The target is the 4-vinyl reductase of Candidatus Sysuiplasma superficiale.

Target sequence: MKFVKISQTEIGNIRTLYEGVMASASHGLFFREGILTGSEIVKIAREEQGELLNTATKLLIARGWAEDVKFDDNRVIVHGSIEVGDSNQPTCHRLRGVFKRLYEAAEHEKFYCEELECQSQGSQSCVFTIKKVEE

Starting binder sequence: NAVAILEAAFRAYDPSDWEPQDAEDLAEFLLKVLARNGKSHPGQIKRALRSFARRLSPSQLQEFIEAFEELAAKRPDVDPAVVRQMQDVLREQ

The predicted pose of the binder on its target:
């Protein structure tokens, strides 16, 4: 498996570029990119026969998505997300997609994920909530 | 080519992962494209929109129509005739 190193500044530049082209519609694309990343993590966890959320924590940290990830019931608390940048709005759109996919795999239900607090806005951490989609 | 990017965005927004903000975000982008390309490329935009709208559930389509009309009312830079053409496409579904 091959990897490339991308700086936090470059991630922020990519976000700003796509926001200039597509406005907020770019956020939904980053979110869906995150769903694909979450699917890769699910696949790795199954192949290694590991606990899903433990595997996700290790992979997200090892691959540089975040410095710390804590799963706490229907919340995920993240420090040092690579998606943090200059903004007055939450910016961790890819991580929202990752967490949506992880919880759907873990609980076999449909979920959506919101970022309620973001270090981009000056919060101490990024806080995500996971909510079951009611039919 | 802004219209080609719009087409790609419509394809990438899978209705199975539909989020509450998606209708507003896509409608805003559609209006942005219409402001610059609606008079010169209306046929291409209509075809892209028709293809996208066909994939939406009735409730998703209604959300998109409402978002489009609400946002269009705030965009004097988009020709009302072009807005009406897109409304016609959406309501054909």
């Amino acid at each position: 498996m091959k990897f490339v190193k991308i700086s936090q500044t470059e991630i922020g530049n990519i976000r700003t570029l796509y926001e200039g082209v597509m406005a907020s519609a770019s956020h939904g694309l980053f979110f869906r990119e995150g769903i694909l990343t979450g699917s890769e993590i699910v696949k790795i966890a199954r192949e290694e026969q590991g606990e899903l959320l433990n595997t996700a924590t290790k992979l997200l940290i090892a691959r540089g998505w975040a410095e710390d990830v804590k799963f706490d019931d229907n919340r995920v608390i993240v420090h040092g997300s690579i998606e943090v940048g200059d903004s007055n709005q939450p910016t961790c759109h890819r991580l929202r997609g990752v967490f949506k996919r992880l919880y759907e795999a873990a609980e076999h239900e449909k979920f959506y994920c919101e970022e309620l607090e973001c270090q981009s806005q000056g919060s101490q951490s990024c806080v995500f909530t996971i909510k079951k989609v009611e039919e | 080519n802004a219209v080609a990017i719009l087409e790609a965005a419509f394809r990438a927004y899978d209705p199975s992962d539909w989020e509450p903000q998606d209708a507003e975000d896509l409608a805003e982008f559609l209006l942005k494209v219409l402001a610059r390309n609606g008079k010169s490329h209306p046929g291409q935009i209509k075809r892209a929109l028709r293809s996208f709208a066909r994939r939406l559930s009735p409730s998703q389509l209604q959300e998109f129509i409402e978002a489009f009309e609400e946002l269009a009312a705030k965009r004097p830079d988009v020709d009302p005739a072009v807005v009406r053409q897109m409304q016609d496409v959406l309501r054909e579904q």

Every structure and binding effect described here is a computed prediction, and none has been measured.

## Variant 1: L26S and F29H

How do the binder swaps L26S and F29H look for binding? Poor: predicted binding falls far below the baseline, which is the best design so far, here the starting one. In the binder's second helix, F29 rests against target M22 and A25, and L26 grazes A25. Polar replacements may suit this greasy patch badly, but the variant has no reliable placement on the target to check. Neither swap is kept.

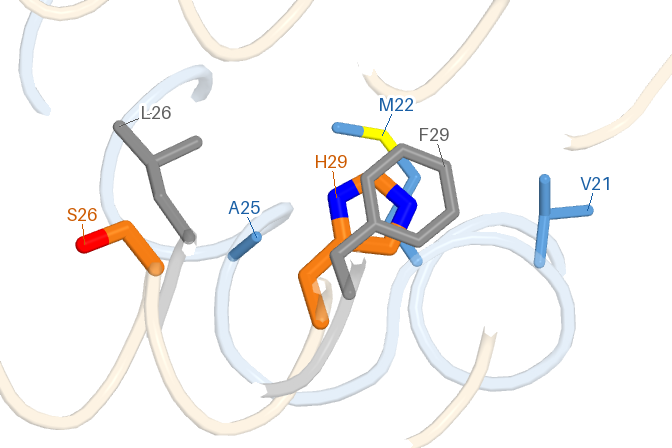
Binder swaps F29H and L26S near target V21, M22 and A25, with old side chains gray, new ones orange and target residues blue. These views use one predicted model apiece and draw its polar contacts as dashes; only those that persist from model to model count as bonds in the text.

## Variant 2: A12R and D17M

Do A12R and D17M strengthen the binder's hold? No, predicted binding gets much weaker, and the complex cannot be modelled with confidence. Binder A12, in the first helix, skims target L29 and R32. Binder D17, in the following loop, lies against target I35 and K100 and makes a backbone hydrogen bond to R32. Adding a positive charge and removing a negative one plausibly clashes with these basic neighbors.

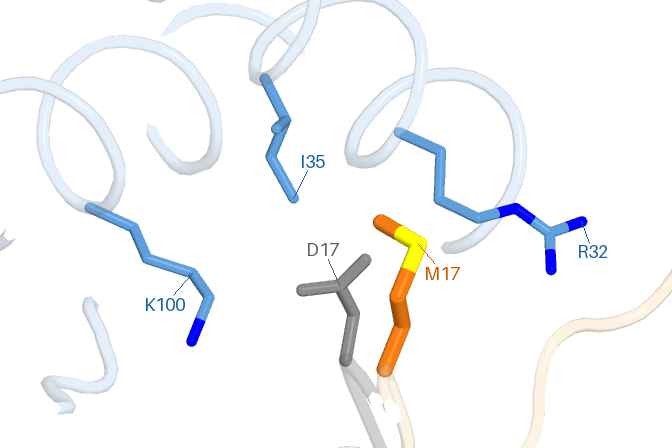
Binder swap D17M with target R32, I35 and K100.

## Variant 3: E19F and F29V

What is expected of E19F and F29V relative to the baseline? Binding is likely much impaired, with no dependable bound arrangement. Binder loop residue E19 lies against target F31 and forms a salt bridge with R96, which phenylalanine cannot do. Valine also shrinks the binder side chain facing target M22 and A25. The two effects cannot be separated.

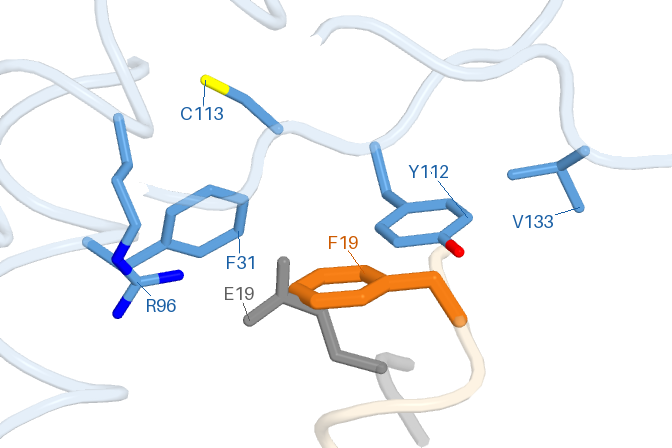
Binder swap E19F with target F31, R96, Y112 and C113.

## Variant 4: Y13P and F29I

How does Y13P with F29I look? Poor; predicted binding deteriorates sharply, and the binder's position becomes uncertain. Binder Y13 reaches from the loop to target A25, G28, L29 and R32, hydrogen bonding to the backbone of A25 and G28. Proline has neither its reach nor its hydroxyl, a plausible cause, though the simultaneous loss of binder F29's ring may contribute.

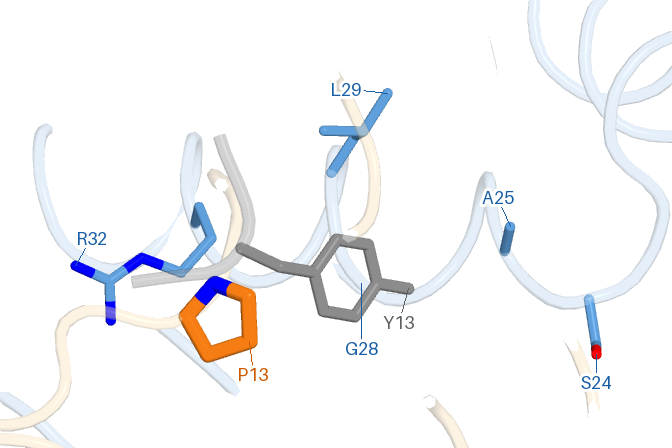
Binder swap Y13P with target S24, A25, G28, L29 and R32.

## Variant 5: Y13E and E19R

Do Y13E and E19R tighten the grip? No, binding is predicted to be far weaker, again without a trustworthy complex. Glutamate at binder position 13 puts a charge where a ring lay along the target helix. Arginine at 19 replaces the partner of target R96 with a like charge. Either could be costly.

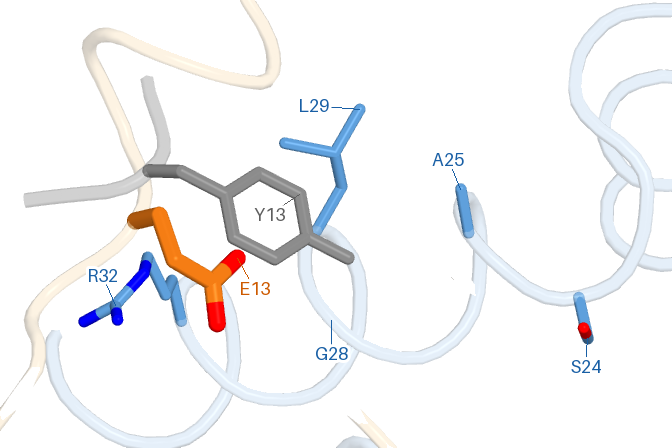
Binder swap Y13E with target S24, A25, G28, L29 and R32.

## Variant 6: E19Q and K32H

Where do E19Q and K32H leave binding? Likely greatly improved, and this variant becomes the baseline. Binder Q19 gives up the salt bridge to target R96, stays against F31, reaches Y112 and hydrogen bonds to the backbone of F111 and C113. An amide both donates and accepts hydrogen bonds, which suits an exposed strand edge.

Binder H32, in the second helix, loses the lysine's bond to target G20. Elsewhere, binder D17 trades its backbone bond to target R32 for a salt bridge with K110, binder P20 meets target Y112, and binder D25 bonds to target S24. The contacts point toward Q19, although neither swap is tested alone.

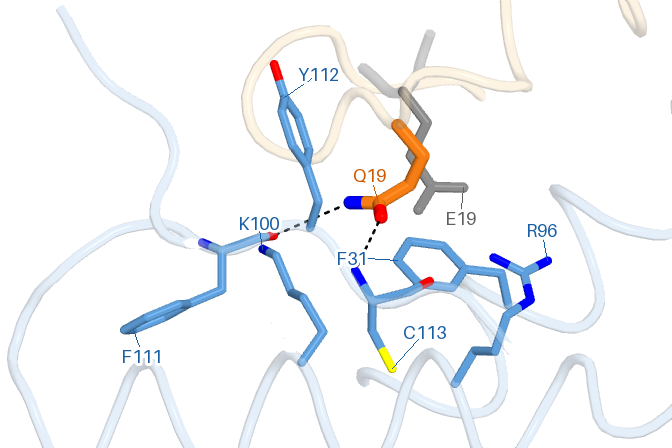
Binder swap E19Q with target F31, R96, K100, F111, Y112 and C113.

## Variant 7: W18D and F29A

How do W18D and F29A look for binding? Poor: the prediction worsens greatly and yields no convincing placement. Binder W18 only brushes target R32 and Y112, while binder F29 covers target M22 and A25. The tryptophan might support the loop's shape, but the contacts cannot show which lost ring matters.

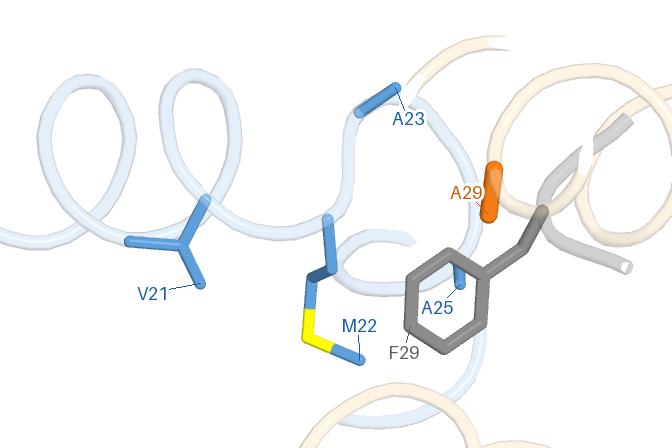
Binder swap F29A with target V21, M22, A23 and A25.

## Variant 8: N1S and F29G

Do N1S and F29G strengthen the hold? Yes, predicted binding improves, and both enter the baseline. The binder's first residue makes no lasting target contact in either form. Binder G29 keeps only a faint touch on target M22 and A25, but binder D25 gains a backbone-to-backbone hydrogen bond with target A25. Binder A9 and D17 also settle against target L29 and K100, respectively.

Removing the side chain may let the helices sit closer. The ring is evidently dispensable here, so the earlier setbacks at position 29 may owe much to their accompanying swaps.

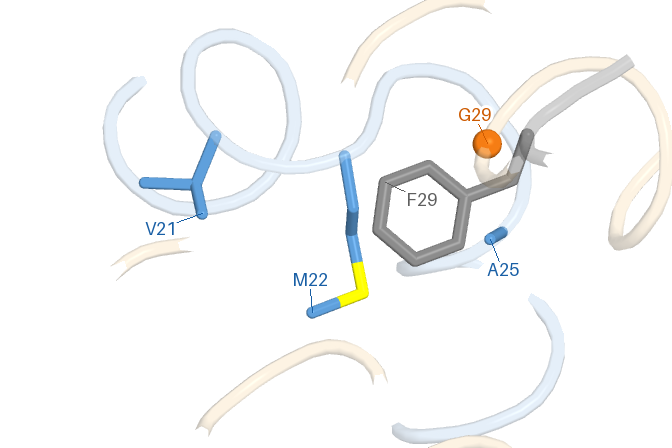
Binder swap F29G with target V21, M22 and A25.

## Variant 9: I5W and L26Q

What is the expected result of I5W and L26Q? Binding is likely far below the baseline. In the binder's first helix, I5 nestles against target Y18, V21 and M22, whereas W5 misses M22. Binder Q26 leans on target A25, and binder D17 gains a salt bridge to target R32, but binder Y13 loses its bonds to target A25 and G28. The added bulk may dislodge the tyrosine.

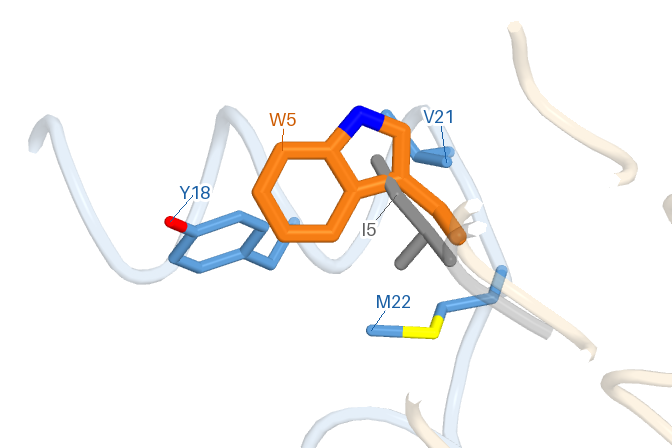
Binder swap I5W with target Y18, V21 and M22.

## Variant 10: A9Q and D22W

How does A9Q with D22W look? Poor; modelled binding drops steeply. Binder position 9, in the first helix, shifts from target M22 and L29 to M22 and A25. In the second helix, binder W22 meets target F31 but forfeits the aspartate's salt bridge to R32. Binder Y13 also leaves target L29 and R32, suggesting that the larger side chains disturb the central fit.

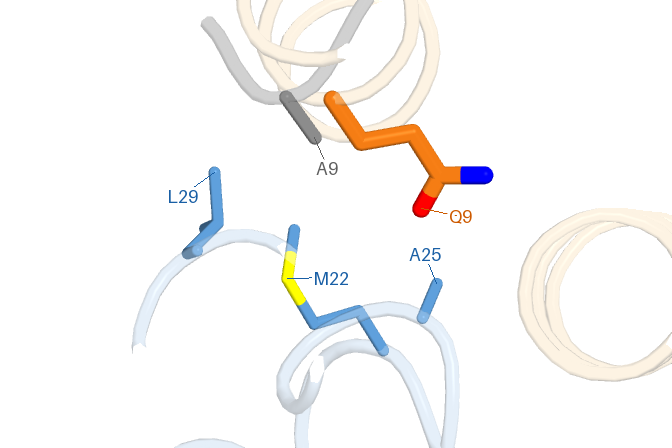
Binder swap A9Q with target M22, A25 and L29.

## Variant 11: D25N and L71K

Do D25N and L71K help the binder hold on? No, predicted binding weakens. Binder N25 preserves the aspartate's contacts with target S24 and A25, and position 71, in the binder's fourth helix, stays clear of the target. The contacts do not explain the decline; altered charge or poorer folding might.

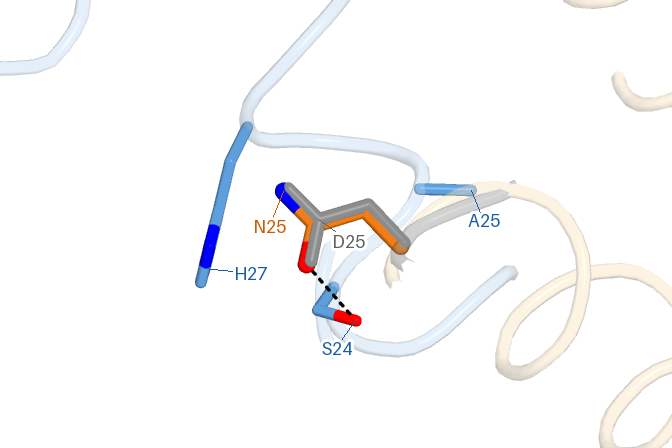
Binder swap D25N with target S24, A25 and H27.

## Variant 12: A2L and E28D

How are A2L and E28D expected to compare with the baseline? Binding is likely improved, and both swaps carry forward. Binder L2, early in the first helix, turns a glancing touch on target V21 into a proper hydrophobic contact. In the second helix, binder E28 lay against target A23; the shorter D28 hydrogen bonds to the side chain and backbone of S24, as binder D25 loses its bond to that serine.

Binder L6 also meets target M22, and binder H32 bonds to the backbone of target V21. Both swaps offer plausible gains, so neither takes sole credit.

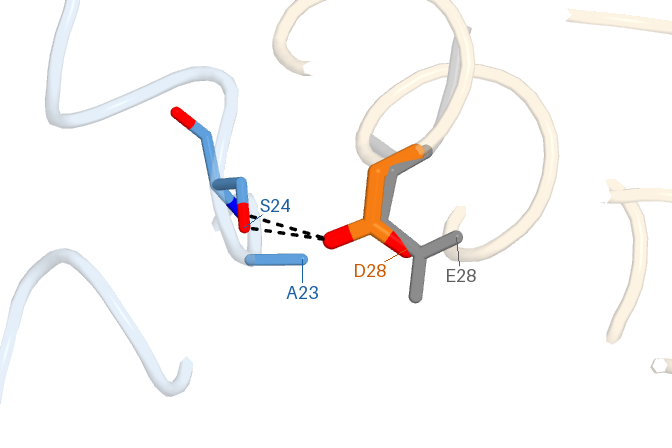
Binder swap E28D with target A23 and S24.

## Variant 13: A9V and G29F

How do A9V and G29F look for binding? Unfavorable: predicted binding declines. The restored binder F29 covers target M22 and A25, and binder position 9 moves from target L29 to M22. However, binder L2 loses target V21, and binder I5 and L6 lose M22. The extra bulk seems to crowd the first helix off this patch.

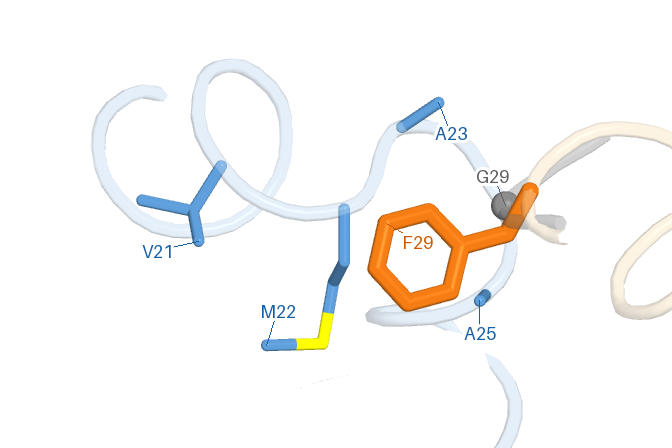
Binder swap G29F with target V21, M22, A23 and A25.

## Variant 14: S16Y and Q19Y

Do S16Y and Q19Y strengthen the interaction? No, it is predicted to be much weaker. In the loop, binder Y16 gains a backbone bond to target K110. Binder Y19 stays against target F31 and Y112 and bonds to K100, but loses the glutamine's bonds to F111 and C113. Binder A9, Y13 and D17 also shed contacts. A ring apparently cannot replace the amide along this strand, though Y16 may share the blame.

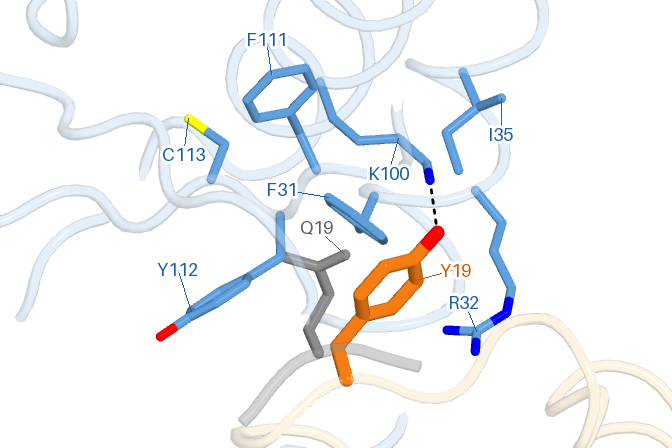
Binder swap Q19Y with target F31, K100, F111, Y112 and C113.

## Variant 15: E7A and D14N

What should E7A and D14N do to binding? It is likely comparable, so the baseline stands. Binder position 7, in the first helix, has no persistent target contact, and loop position 14 only grazes target R32 before and after. Neither charge appears important.

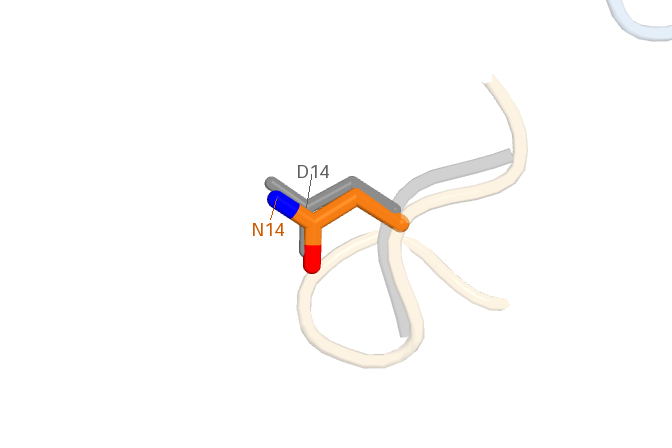
Binder swap D14N, with no target residue near enough to be drawn.

## Variant 16: D14N and S16E

How does D14N look alongside S16E? Unremarkable, with predicted binding about unchanged and neither swap kept. Binder N14 now hydrogen bonds to target R32, while binder E16 skims target K100 and K110, much as the serine skimmed K110. Such exposed bonds may gain little over bonds to water.

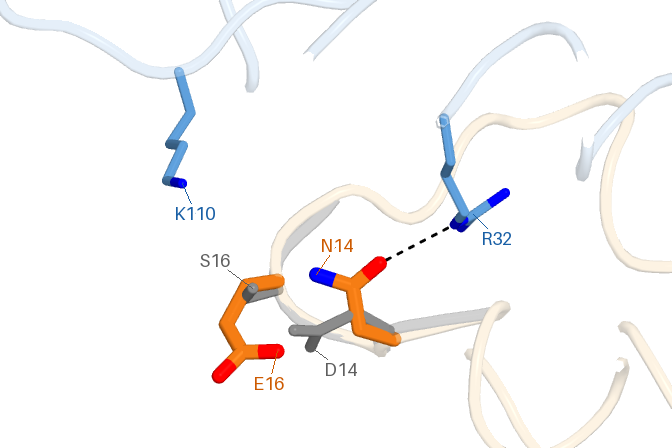
Binder swaps D14N and S16E with target R32 and K110.

## Variant 17: A9V and H32F

Do A9V and H32F firm up the hold? No, predicted binding stays roughly level, and the baseline remains. Binder F32 lies against target V21, M22 and A23 but lacks the histidine's backbone bonds to G20 and V21, perhaps an even trade. Binder V9 again moves from target L29 to M22, and binder L2 loses target V21. Since valine is tolerated here, G29F looks the likelier liability in variant 13.

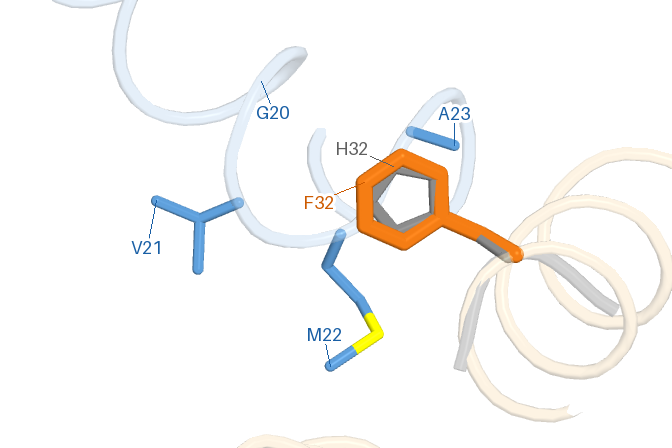
Binder swap H32F with target G20, V21, M22 and A23.

## Variant 18: Y13F and D22M

What is the outlook for Y13F and D22M? Binding is likely much impaired. Without the hydroxyl, binder F13 loses the bonds to target A25 and G28 and retains only a light touch on R32. Binder M22 reaches target F31 but cannot form the salt bridge to R32. Hydrophobic contact seems a poor substitute for these polar links, whose separate worth is unresolved.

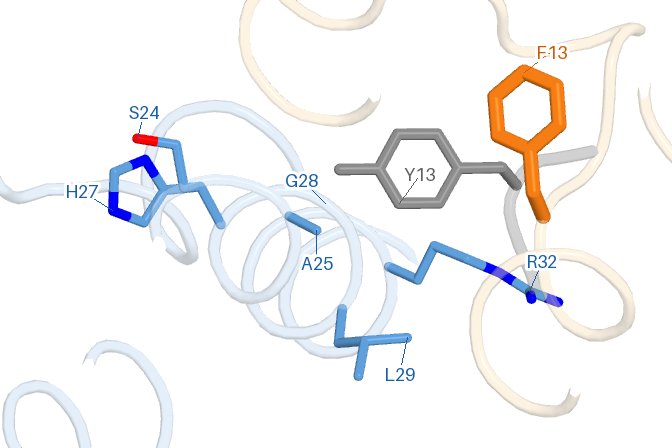
Binder swap Y13F with target A25, G28, L29 and R32.

## Variant 19: D17N and P20S

How do D17N and P20S look for binding? Unfavorable; predicted binding slips. Binder N17 still lies against target I35 and K100 and avoids repulsion from E104, but loses the salt bridges to K100 and K110. Binder S20 loses the proline's contact with target Y112, and binder Q19 its bond to target F111. A new salt bridge from binder D14 to target R32 apparently does not compensate.

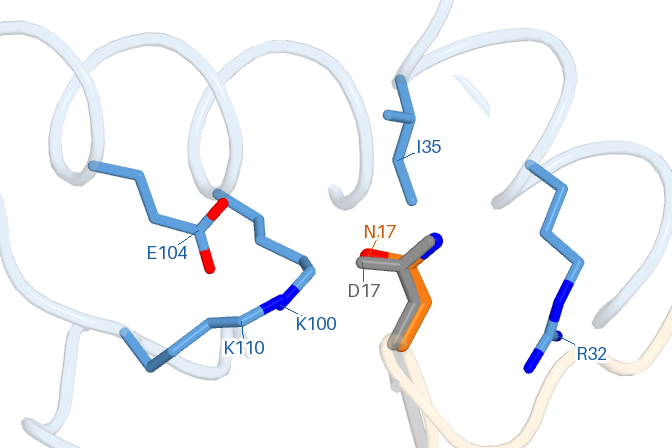
Binder swap D17N with target R32, I35, K100, E104 and K110.

## The best design

Which design comes out ahead? Variant 12, carrying N1S, A2L, E19Q, E28D, F29G and K32H. It is predicted to bind far better than the start, with a confidently modelled interface.

Final binder sequence: SLVAILEAAFRAYDPSDWQPQDAEDLADGLLHVLARNGKSHPGQIKRALRSFARRLSPSQLQEFIEAFEELAAKRPDVDPAVVRQMQDVLREQ

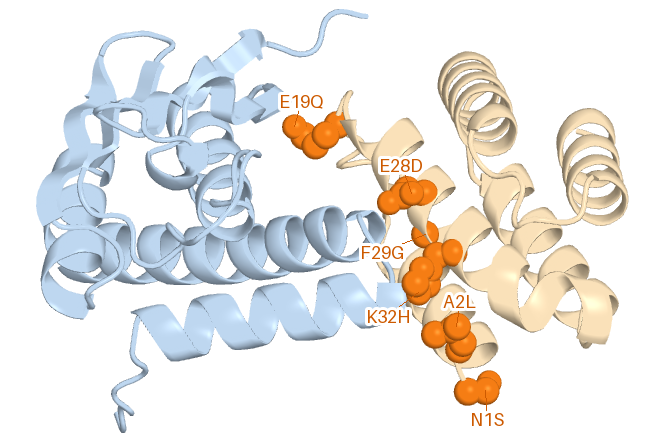
The whole final complex, with the target pale blue, the binder pale orange and side chains that differ from the start shown as orange spheres.

## What the target wants

What do the predictions favor? With every swap tested in a pair, these preferences remain inferences. At the center, they favor binder Y13, with its ring along the target helix and its hydroxyl available to the backbone of A25 and G28. They favor glutamine at binder position 19 for the target's F111 to C113 strand, with binder P20 against Y112. Aspartates suit binder position 17, facing target K100 and K110; position 22, facing R32; and positions 25 and 28, beside S24.

Around target V21 and M22, the predictions favor aliphatic side chains at binder positions 2, 5 and 6, a small residue at 9, glycine at 29, and histidine or phenylalanine at 32. Binder positions 7 and 14 appear forgiving. The changes to avoid are extra bulk against this patch, any loss of the tyrosine, a ring in place of the glutamine, and removal of the negative charges that face the target's lysines and arginine.